# Designing a nanobody against a tail assembly chaperone

Target, a tail assembly chaperone from Alphaproteobacteria: MSSTKRIVLPPTHDVETVPFADGEEAWFWFSRCQLMRMDGARFVAGMVETPRPCDPDDVYRAVMDIYRQRLIGNPHLQVLGSYGEKLTPPDEYMREEQKDASLWRDALGRLAVALQKKGIVCKEEKRDE

Starting nanobody, numbered sequentially along the chain: QVQLVESGGGLVQAGGSLRLSCAASGRLFSNRTMAWFRQAPGKEREFVAAVTPIGNTNYADSVKGRFTISRDNAKNTVFLQMNSLKPEDTAVYYCAAAYSLSDRVGPEDVDYWGQGTQVTVSS

Predicted complex (target, then binder):
Amino acid sequence: MSSTKRIVLPPTHDVETVPFADGEEAWFWFSRCQLMRMDGARFVAGMVETPRPCDPDDVYRAVMDIYRQRLIGNPHLQVLGSYGEKLTPPDEYMREEQKDASLWRDALGRLAVALQKKGIVCKEEKRDE
Amino acid sequence: QVQLVESGGGLVQAGGSLRLSCAASGRLFSNRTMAWFRQAPGKEREFVAAVTPIGNTNYADSVKGRFTISRDNAKNTVFLQMNSLKPEDTAVYYCAAAYSLSDRVGPEDVDYWGQGTQVTVSS
């Protein structure tokens, strides 16, 4: 869609970026970036990261923004943190994780809306505004 | 095998300074708010300071302006710089890893506790 010049990539300017497909992809990206900051040796070898239209911390700030607006609560933050560290979503087919899966979907749905407004997540094609 | 180990406690005169360290091992706390709590004899454990995964901080009113929390993600380590110490700061200080991402952390939000380090401030 966005047609920009593609040159031998300079470190910063004119790099074409790719928005995330949804809030879950964005949140796992933030979570991976956090792990790389702490133990980059496990995550650096052989990985090529897609350039994104934001800093990883912007994703965290968007979560905290919707928390301050009371759109999500402490249980949502707990689930986002826990499963983000695991880099795996809760399994809705496991009895023990069904509540977590509901909180996860709710939180990430609200995160997606917030990030769509900022161009960080792709807008839903059929969503009416 | 997951451990939080505090160090840097000791005896200090009022008005002095101490720096506490908390080394985490056994896992990385990449998406957790880290915090310090303290407990004086006969009292309940109370919140002192927290630092979020991206470095935002929160402090108890009793320590604002005197204490500074920080984290070094590369070393999986949390620090508490304590300046202008008062006898009222005498307590066992505990490092904590919270479930939550929030800078507002109570004891009920804590998943892992350290063993504690004694800080004694003499008058």

All structures and binding effects here are model predictions, so experiments might show something different.

## Candidate 1

Q: What do p.Arg32Leu, p.Ile54Val and p.Tyr99Phe do to the starting design?

A: Together they are expected to hurt badly, and no reliable complex emerges. The binder's Arg32 originally forms a salt bridge with target Glu85, its Ile54 nestles against target Phe30, Asp57, Tyr60 and Arg61, and its Tyr99 rests on target Gln78. A charge, a methyl group and a hydroxyl disappear at once, so the blame cannot be divided.

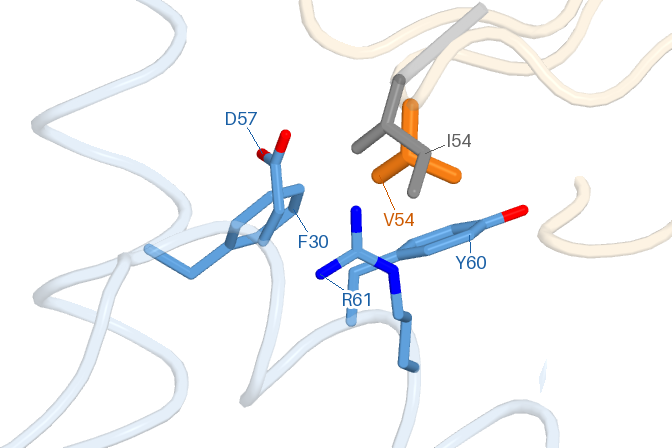
The p.Ile54Val mutation, overlaid on the earlier pose near target Phe30, Asp57, Tyr60 and Arg61, with the old side chain gray, the new one orange and target residues blue. The close-ups each come from a single predicted structure, whose polar contacts are dashed; the text goes by what most predictions agree on, which may be fewer bonds.

## Candidate 2

Q: How does the combination of p.Leu28Ile, p.Asn31Thr and p.Ile54Leu fare?

A: It is expected to hurt greatly, leaving the binding position uncertain. In CDR1, Leu28 lies against target Leu35, Met38 and Asp39, while Asn31 hydrogen-bonds to target Ser31. All three replacements preserve rough size but alter branching, which may spoil a close fit.

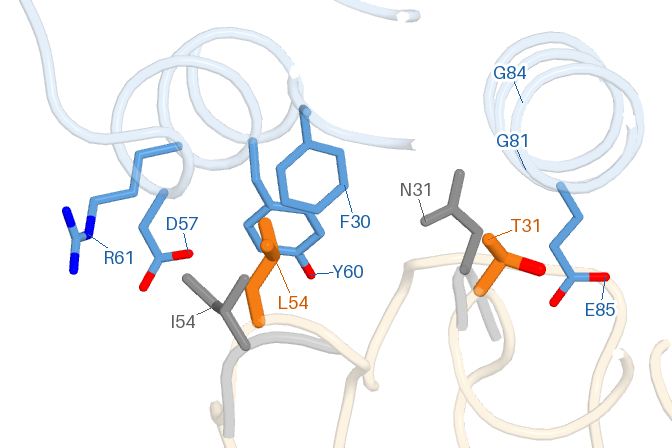
The p.Ile54Leu and p.Asn31Thr mutations, overlaid on the earlier pose near target Phe30, Tyr60, Gly81 and Glu85.

## Candidate 3

Q: What happens with p.Ile54Tyr in CDR2?

A: The mutation is expected to hurt severely. The model cannot place this candidate with confidence, which suggests that the space isoleucine fills between target Phe30, Asp57, Tyr60 and Arg61 does not suit a long, flat ring.

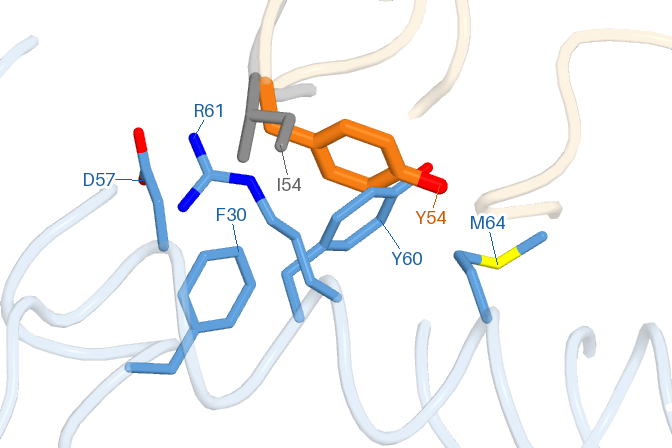
The p.Ile54Tyr mutation, overlaid on the earlier pose near target Phe30, Asp57, Tyr60, Arg61 and Met64.

## Candidate 4

Q: What is the effect of p.Leu101Thr in CDR3?

A: This is expected to hurt a great deal, with no dependable binding arrangement. The binder's Leu101 sits among target Trp27, Tyr60, Leu77 and Gly81, and its backbone hydrogen-bonds to Tyr60. Shorter and more polar, threonine probably leaves this hydrophobic site underfilled.

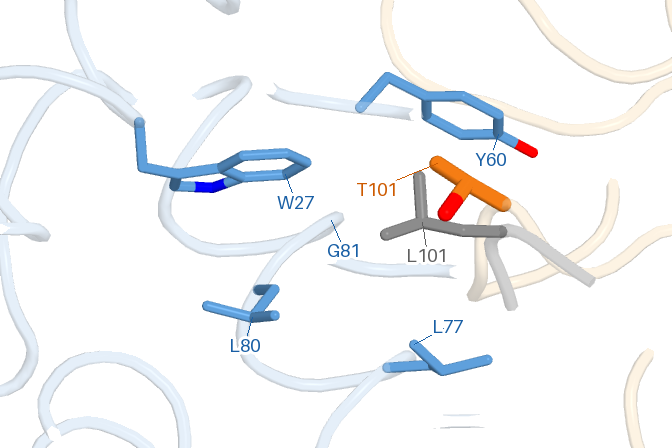
The p.Leu101Thr mutation, overlaid on the earlier pose near target Trp27, Tyr60, Leu77, Leu80 and Gly81.

## Candidate 5

Q: And p.Leu101Ser, at the same position?

A: Serine is also expected to hurt badly, and again the complex is uncertain. It offers even less nonpolar surface to target Trp27 and Leu77 than threonine, supporting the inference that this site needs hydrophobic bulk.

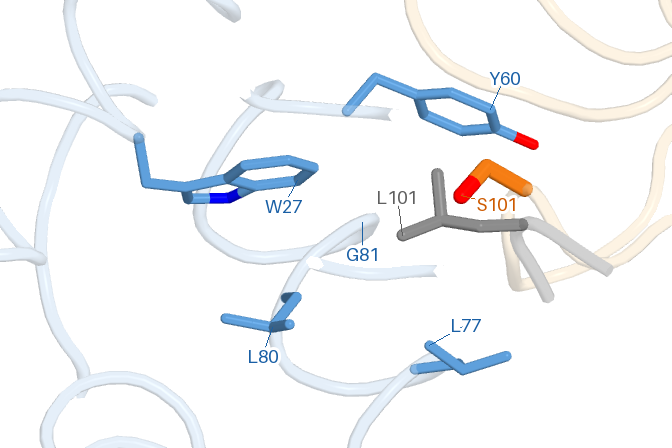
The p.Leu101Ser mutation, overlaid on the earlier pose near target Trp27, Tyr60, Leu77, Leu80 and Gly81.

## Candidate 6

Q: What follows from p.Arg27Ser, p.Tyr99Ile and p.Ser102Gly?

A: The trio is expected to hurt substantially. Binder position 27 loses its salt bridge to target Glu85 and only grazes Leu35 and Met38. Ile99 still meets target Gln78, and position 102 remains marginal.

The binder's Phe29 gains contact with target Met38, but its Leu28 leaves Leu35, its Ser30 loses a backbone hydrogen bond to Glu85, and its Asn31 leaves Gly81. CDR1 appears to loosen, though no single mutation can be held responsible.

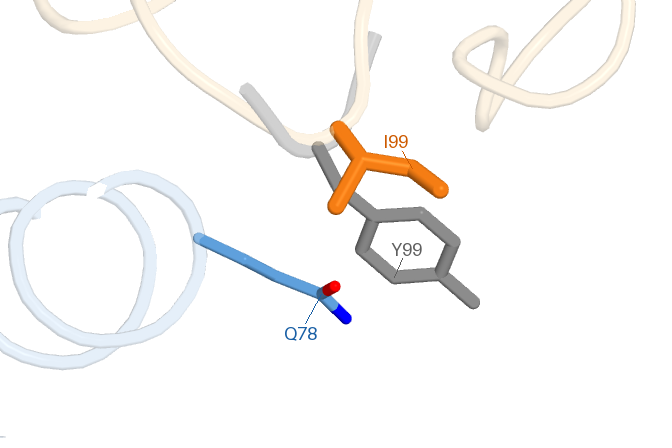
The p.Tyr99Ile mutation beside target Gln78.

## Candidate 7

Q: What does p.Ser102Ile do on its own?

A: It is expected to hurt sharply, giving no trustworthy complex. The binder's Ser102 only brushes target Met64, Tyr67 and Leu77. These hydrophobic neighbors could suit isoleucine, so the contacts offer no clear explanation, although its branched side chain may crowd the loop.

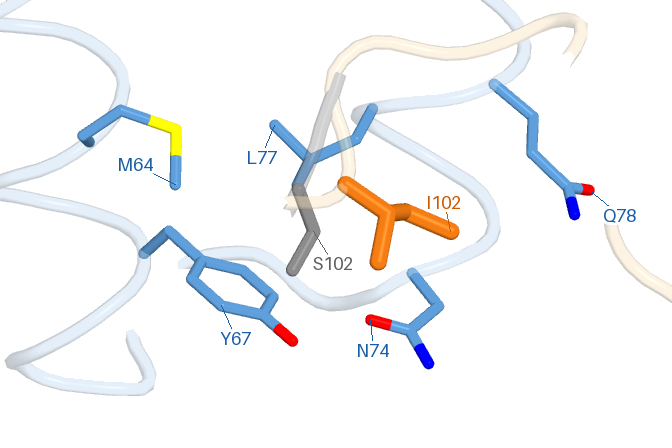
The p.Ser102Ile mutation near target Met64, Tyr67, Asn74, Leu77 and Gln78.

## Candidate 8

Q: How do p.Leu28Lys, p.Thr52Tyr and p.Leu101Met perform together?

A: They are expected to hurt heavily, and the binder finds no convincing position. Lysine brings charge to a contact with target Leu35 and Met38, tyrosine adds bulk where threonine just reaches target Tyr60, and methionine puts a more flexible chain by target Trp27. Any of these could contribute.

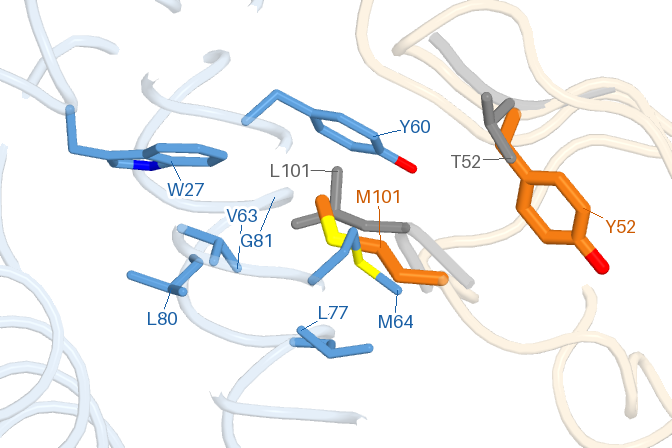
The p.Leu101Met and p.Thr52Tyr mutations, overlaid on the earlier pose near target Trp27, Tyr60, Met64 and Leu77.

## Candidate 9

Q: What comes of p.Arg32His in CDR1?

A: Histidine is expected to hurt markedly, leaving no credible complex. Being shorter than arginine and mostly uncharged at neutral pH, it probably cannot sustain the salt bridge to target Glu85. The leucine in candidate 1 could not form that bridge either.

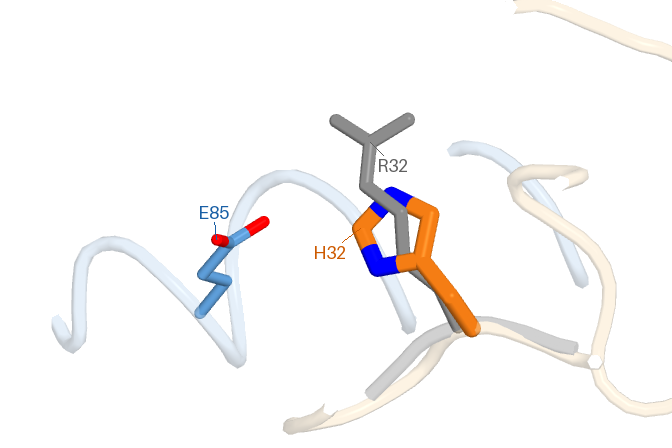
The p.Arg32His mutation beside target Glu85.

## Candidate 10

Q: What does p.Leu28Ile do alone?

A: Even this conservative swap is expected to hurt greatly. Where leucine lies against target Leu35, Met38 and Asp39, isoleucine merely skims Met38 and Glu85. The binder's Ile54 also loses target Arg61. Branching nearer the backbone may shift CDR1. The starting design remains the best design so far.

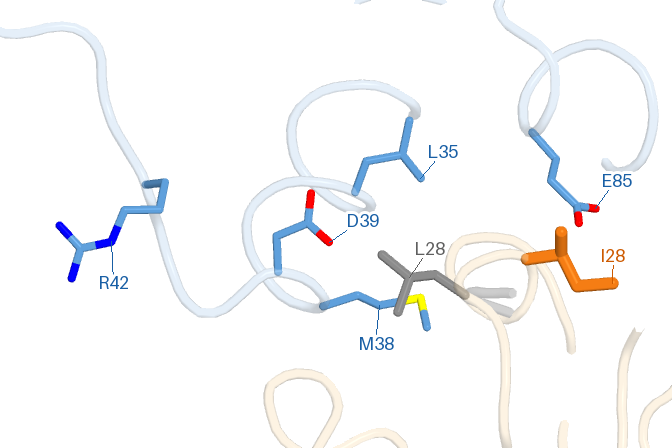
The p.Leu28Ile mutation near target Leu35, Met38, Asp39, Arg42 and Glu85.

## Candidate 11

Q: What is the result of p.Ser30Ile, p.Asn31Leu and p.Leu101Phe?

A: The set is expected to help, and this becomes the best design so far. The binder's Ile30 keeps contact with target Gln34 and Leu35 and adds Met38. Its Leu31 gives up the hydrogen bond to target Ser31 but reaches Phe30 and Gly84. Its Phe101 retains leucine's contacts and extends to target Val63, Met64 and Leu80, while neighboring Ser100 settles against target Leu77 and Gln78.

Fuller hydrophobic coverage of the target's helices plausibly explains the gain, but the credit belongs to the set.

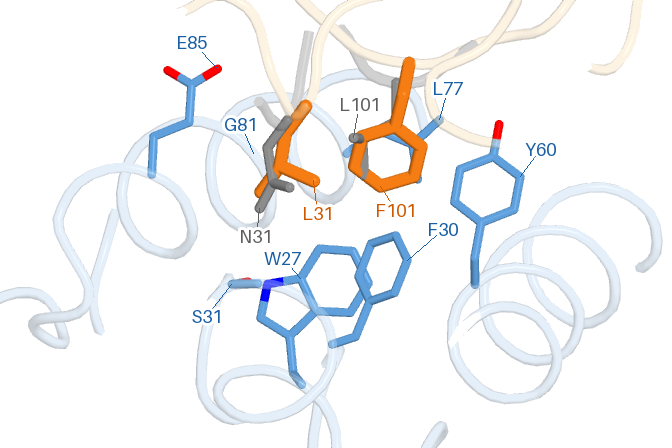
The p.Asn31Leu and p.Leu101Phe mutations among target Trp27, Phe30, Ser31, Tyr60, Leu77, Gly81 and Glu85.

## Candidate 12

Q: Starting from candidate 11, what do p.Ile30Val, p.Ile54Val and p.Ser100Arg do?

A: They are expected to hurt severely, with no reliable complex, and are dropped. The valines trim side chains facing target Leu35 and Met38 at one site and Phe30 and Tyr60 at the other. Arginine adds bulk and charge by target Leu77 and Gln78. Lost packing and crowding are both possible causes.

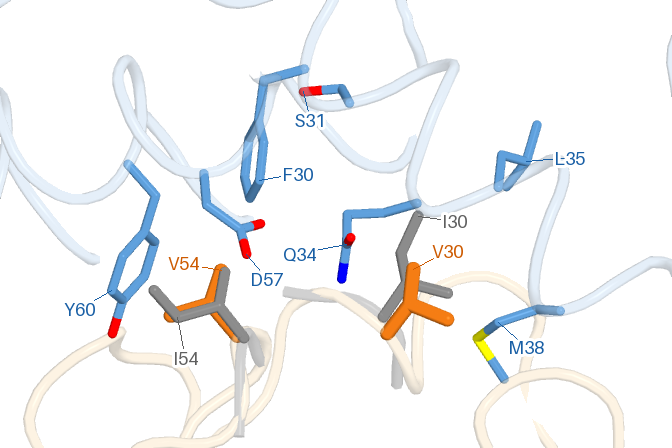
The p.Ile30Val and p.Ile54Val mutations, overlaid on the earlier pose near target Phe30, Gln34, Leu35, Met38 and Tyr60.

## Candidate 13

Q: How does p.Thr52Tyr fare as a single mutation in CDR2?

A: It is expected to hurt badly, and the model settles on no convincing complex. Threonine makes only glancing contact with target Tyr60, but there may be too little room for a rigid ring. This mutation could also have contributed to the result for candidate 8.

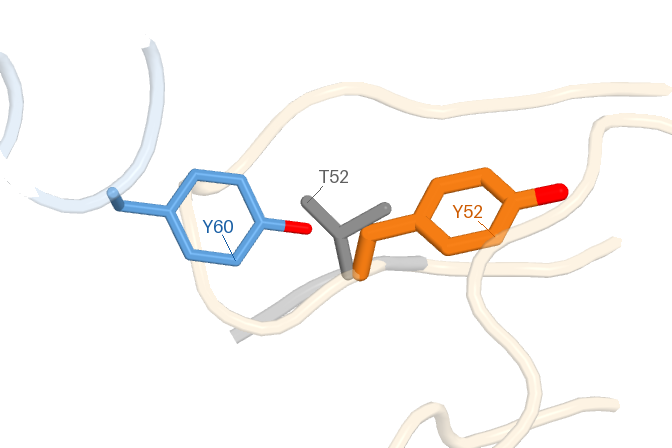
The p.Thr52Tyr mutation, overlaid on the earlier pose beside target Tyr60.

## Candidate 14

Q: What is the effect of p.Asp111Asn in CDR3?

A: The mutation is expected to help and joins the best design so far. Neither side chain touches the target consistently at this stage, so contacts do not explain the gain. Removing a negative charge might influence how the loop sits.

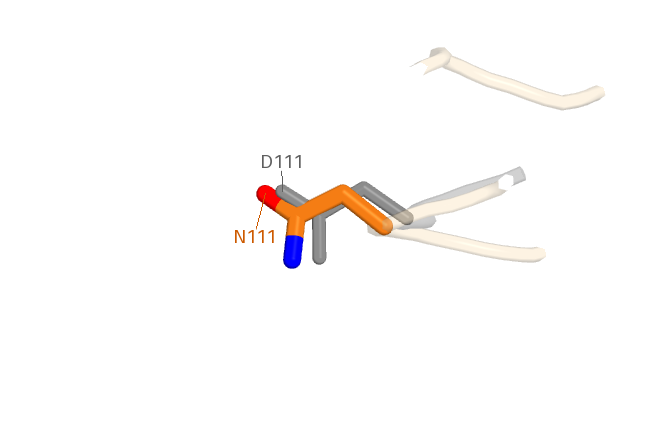
The p.Asp111Asn mutation, with no target residue near enough to be drawn.

## Candidate 15

Q: What happens when p.Thr52Glu is added to candidate 14?

A: Glutamate is expected to help, making this the best design so far. It turns threonine's light touch on target Tyr60 into close packing and a hydrogen bond. Its flexible chain may fit where tyrosine's ring could not, and its carboxylate is a good hydrogen-bond acceptor.

Other contacts shift too. The binder's Phe29 replaces Leu28 against target Met38, its Leu31 reaches target Ser31, and its Tyr99 reaches Gly81. Backbone hydrogen bonds from binder Ile30 and Leu31 to target Glu85 are lost.

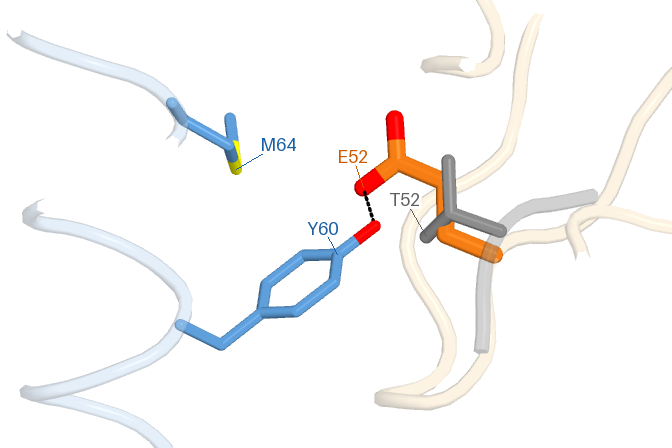
The p.Thr52Glu mutation near target Tyr60 and Met64.

## Candidate 16

Q: What do p.Ile30Ser, p.Glu52Asn and p.Phe101Leu do to candidate 15?

A: The combination is expected to hurt greatly, yields no dependable complex and is discarded. Restoring serine and leucine reduces the hydrophobic surface offered to target Met38, Val63 and Met64. Asparagine, shorter than glutamate and neutral, may miss the hydrogen bond to target Tyr60. Their separate effects are unknown.

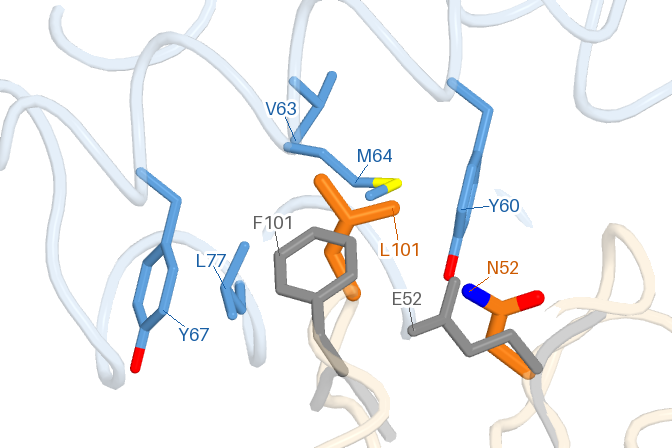
The p.Phe101Leu and p.Glu52Asn mutations, overlaid on the earlier pose near target Tyr60, Val63, Met64, Tyr67 and Leu77.

## Candidate 17

Q: What does p.Arg104Tyr do in CDR3?

A: It is expected to make little difference and is not kept. The binder's Arg104 leans on target Tyr67 but sits near the positive charge of Arg68. Tyrosine removes that repulsion and contacts both residues, so the contacts alone do not explain the absence of a gain.

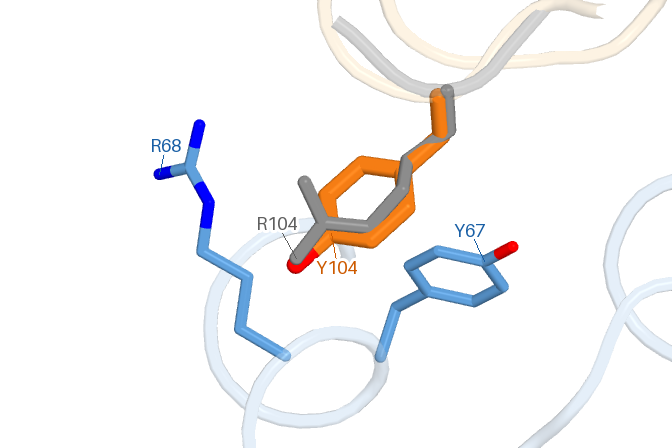
The p.Arg104Tyr mutation beside target Tyr67 and Arg68.

## The final design

Candidate 15 is the best overall, carrying p.Ser30Ile, p.Asn31Leu, p.Thr52Glu, p.Leu101Phe and p.Asp111Asn. Its interface is modelled with confidence, and it is predicted to bind far better than the starting design.

Final sequence: QVQLVESGGGLVQAGGSLRLSCAASGRLFILRTMAWFRQAPGKEREFVAAVEPIGNTNYADSVKGRFTISRDNAKNTVFLQMNSLKPEDTAVYYCAAAYSFSDRVGPEDVNYWGQGTQVTVSS

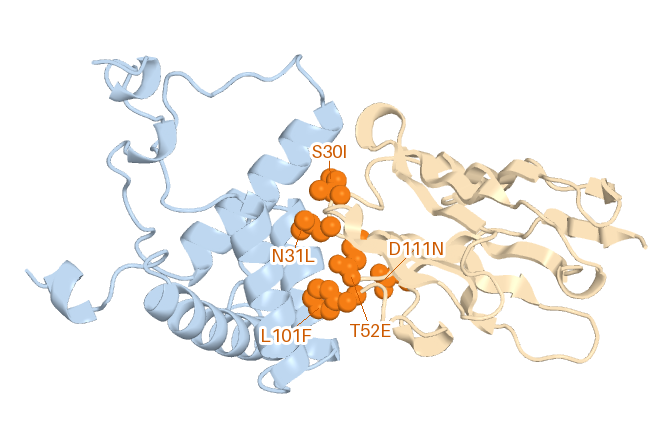
The whole final complex, with the target pale blue, the binder pale orange and side chains that differ from the start as orange spheres.

## What this target wants from a binder

The predictions favor hydrophobic side chains fitted closely to the target's helices. Binder Phe101 covers target Tyr60, Val63, Met64, Tyr67 and Leu77. Binder Ile30 meets target Gln34, Leu35 and Met38, and binder Leu31 lies by target Phe30, Gly81 and Gly84. These three are supported as a group. Isoleucine remains the preferred residue at binder position 54, against target Phe30 and Tyr60.

Around this core, the predictions favor polar side chains with enough reach: binder Arg32 for the salt bridge to target Glu85, and binder Glu52 for the hydrogen bond to target Tyr60. Neutral Asn111 is preferred to aspartate and, in the final model, hydrogen-bonds to target Gln78. That model also pairs binder Tyr99 with target Gln78 and Glu85, binder Asp103 with target Arg68, and binder Asp109 with target Asn74.

In the binder, the predictions argue against small polar residues at 101, tyrosine at 52 or 54, histidine at 32, and isoleucine at 28 or 102. Position 104 accepts arginine or tyrosine about equally.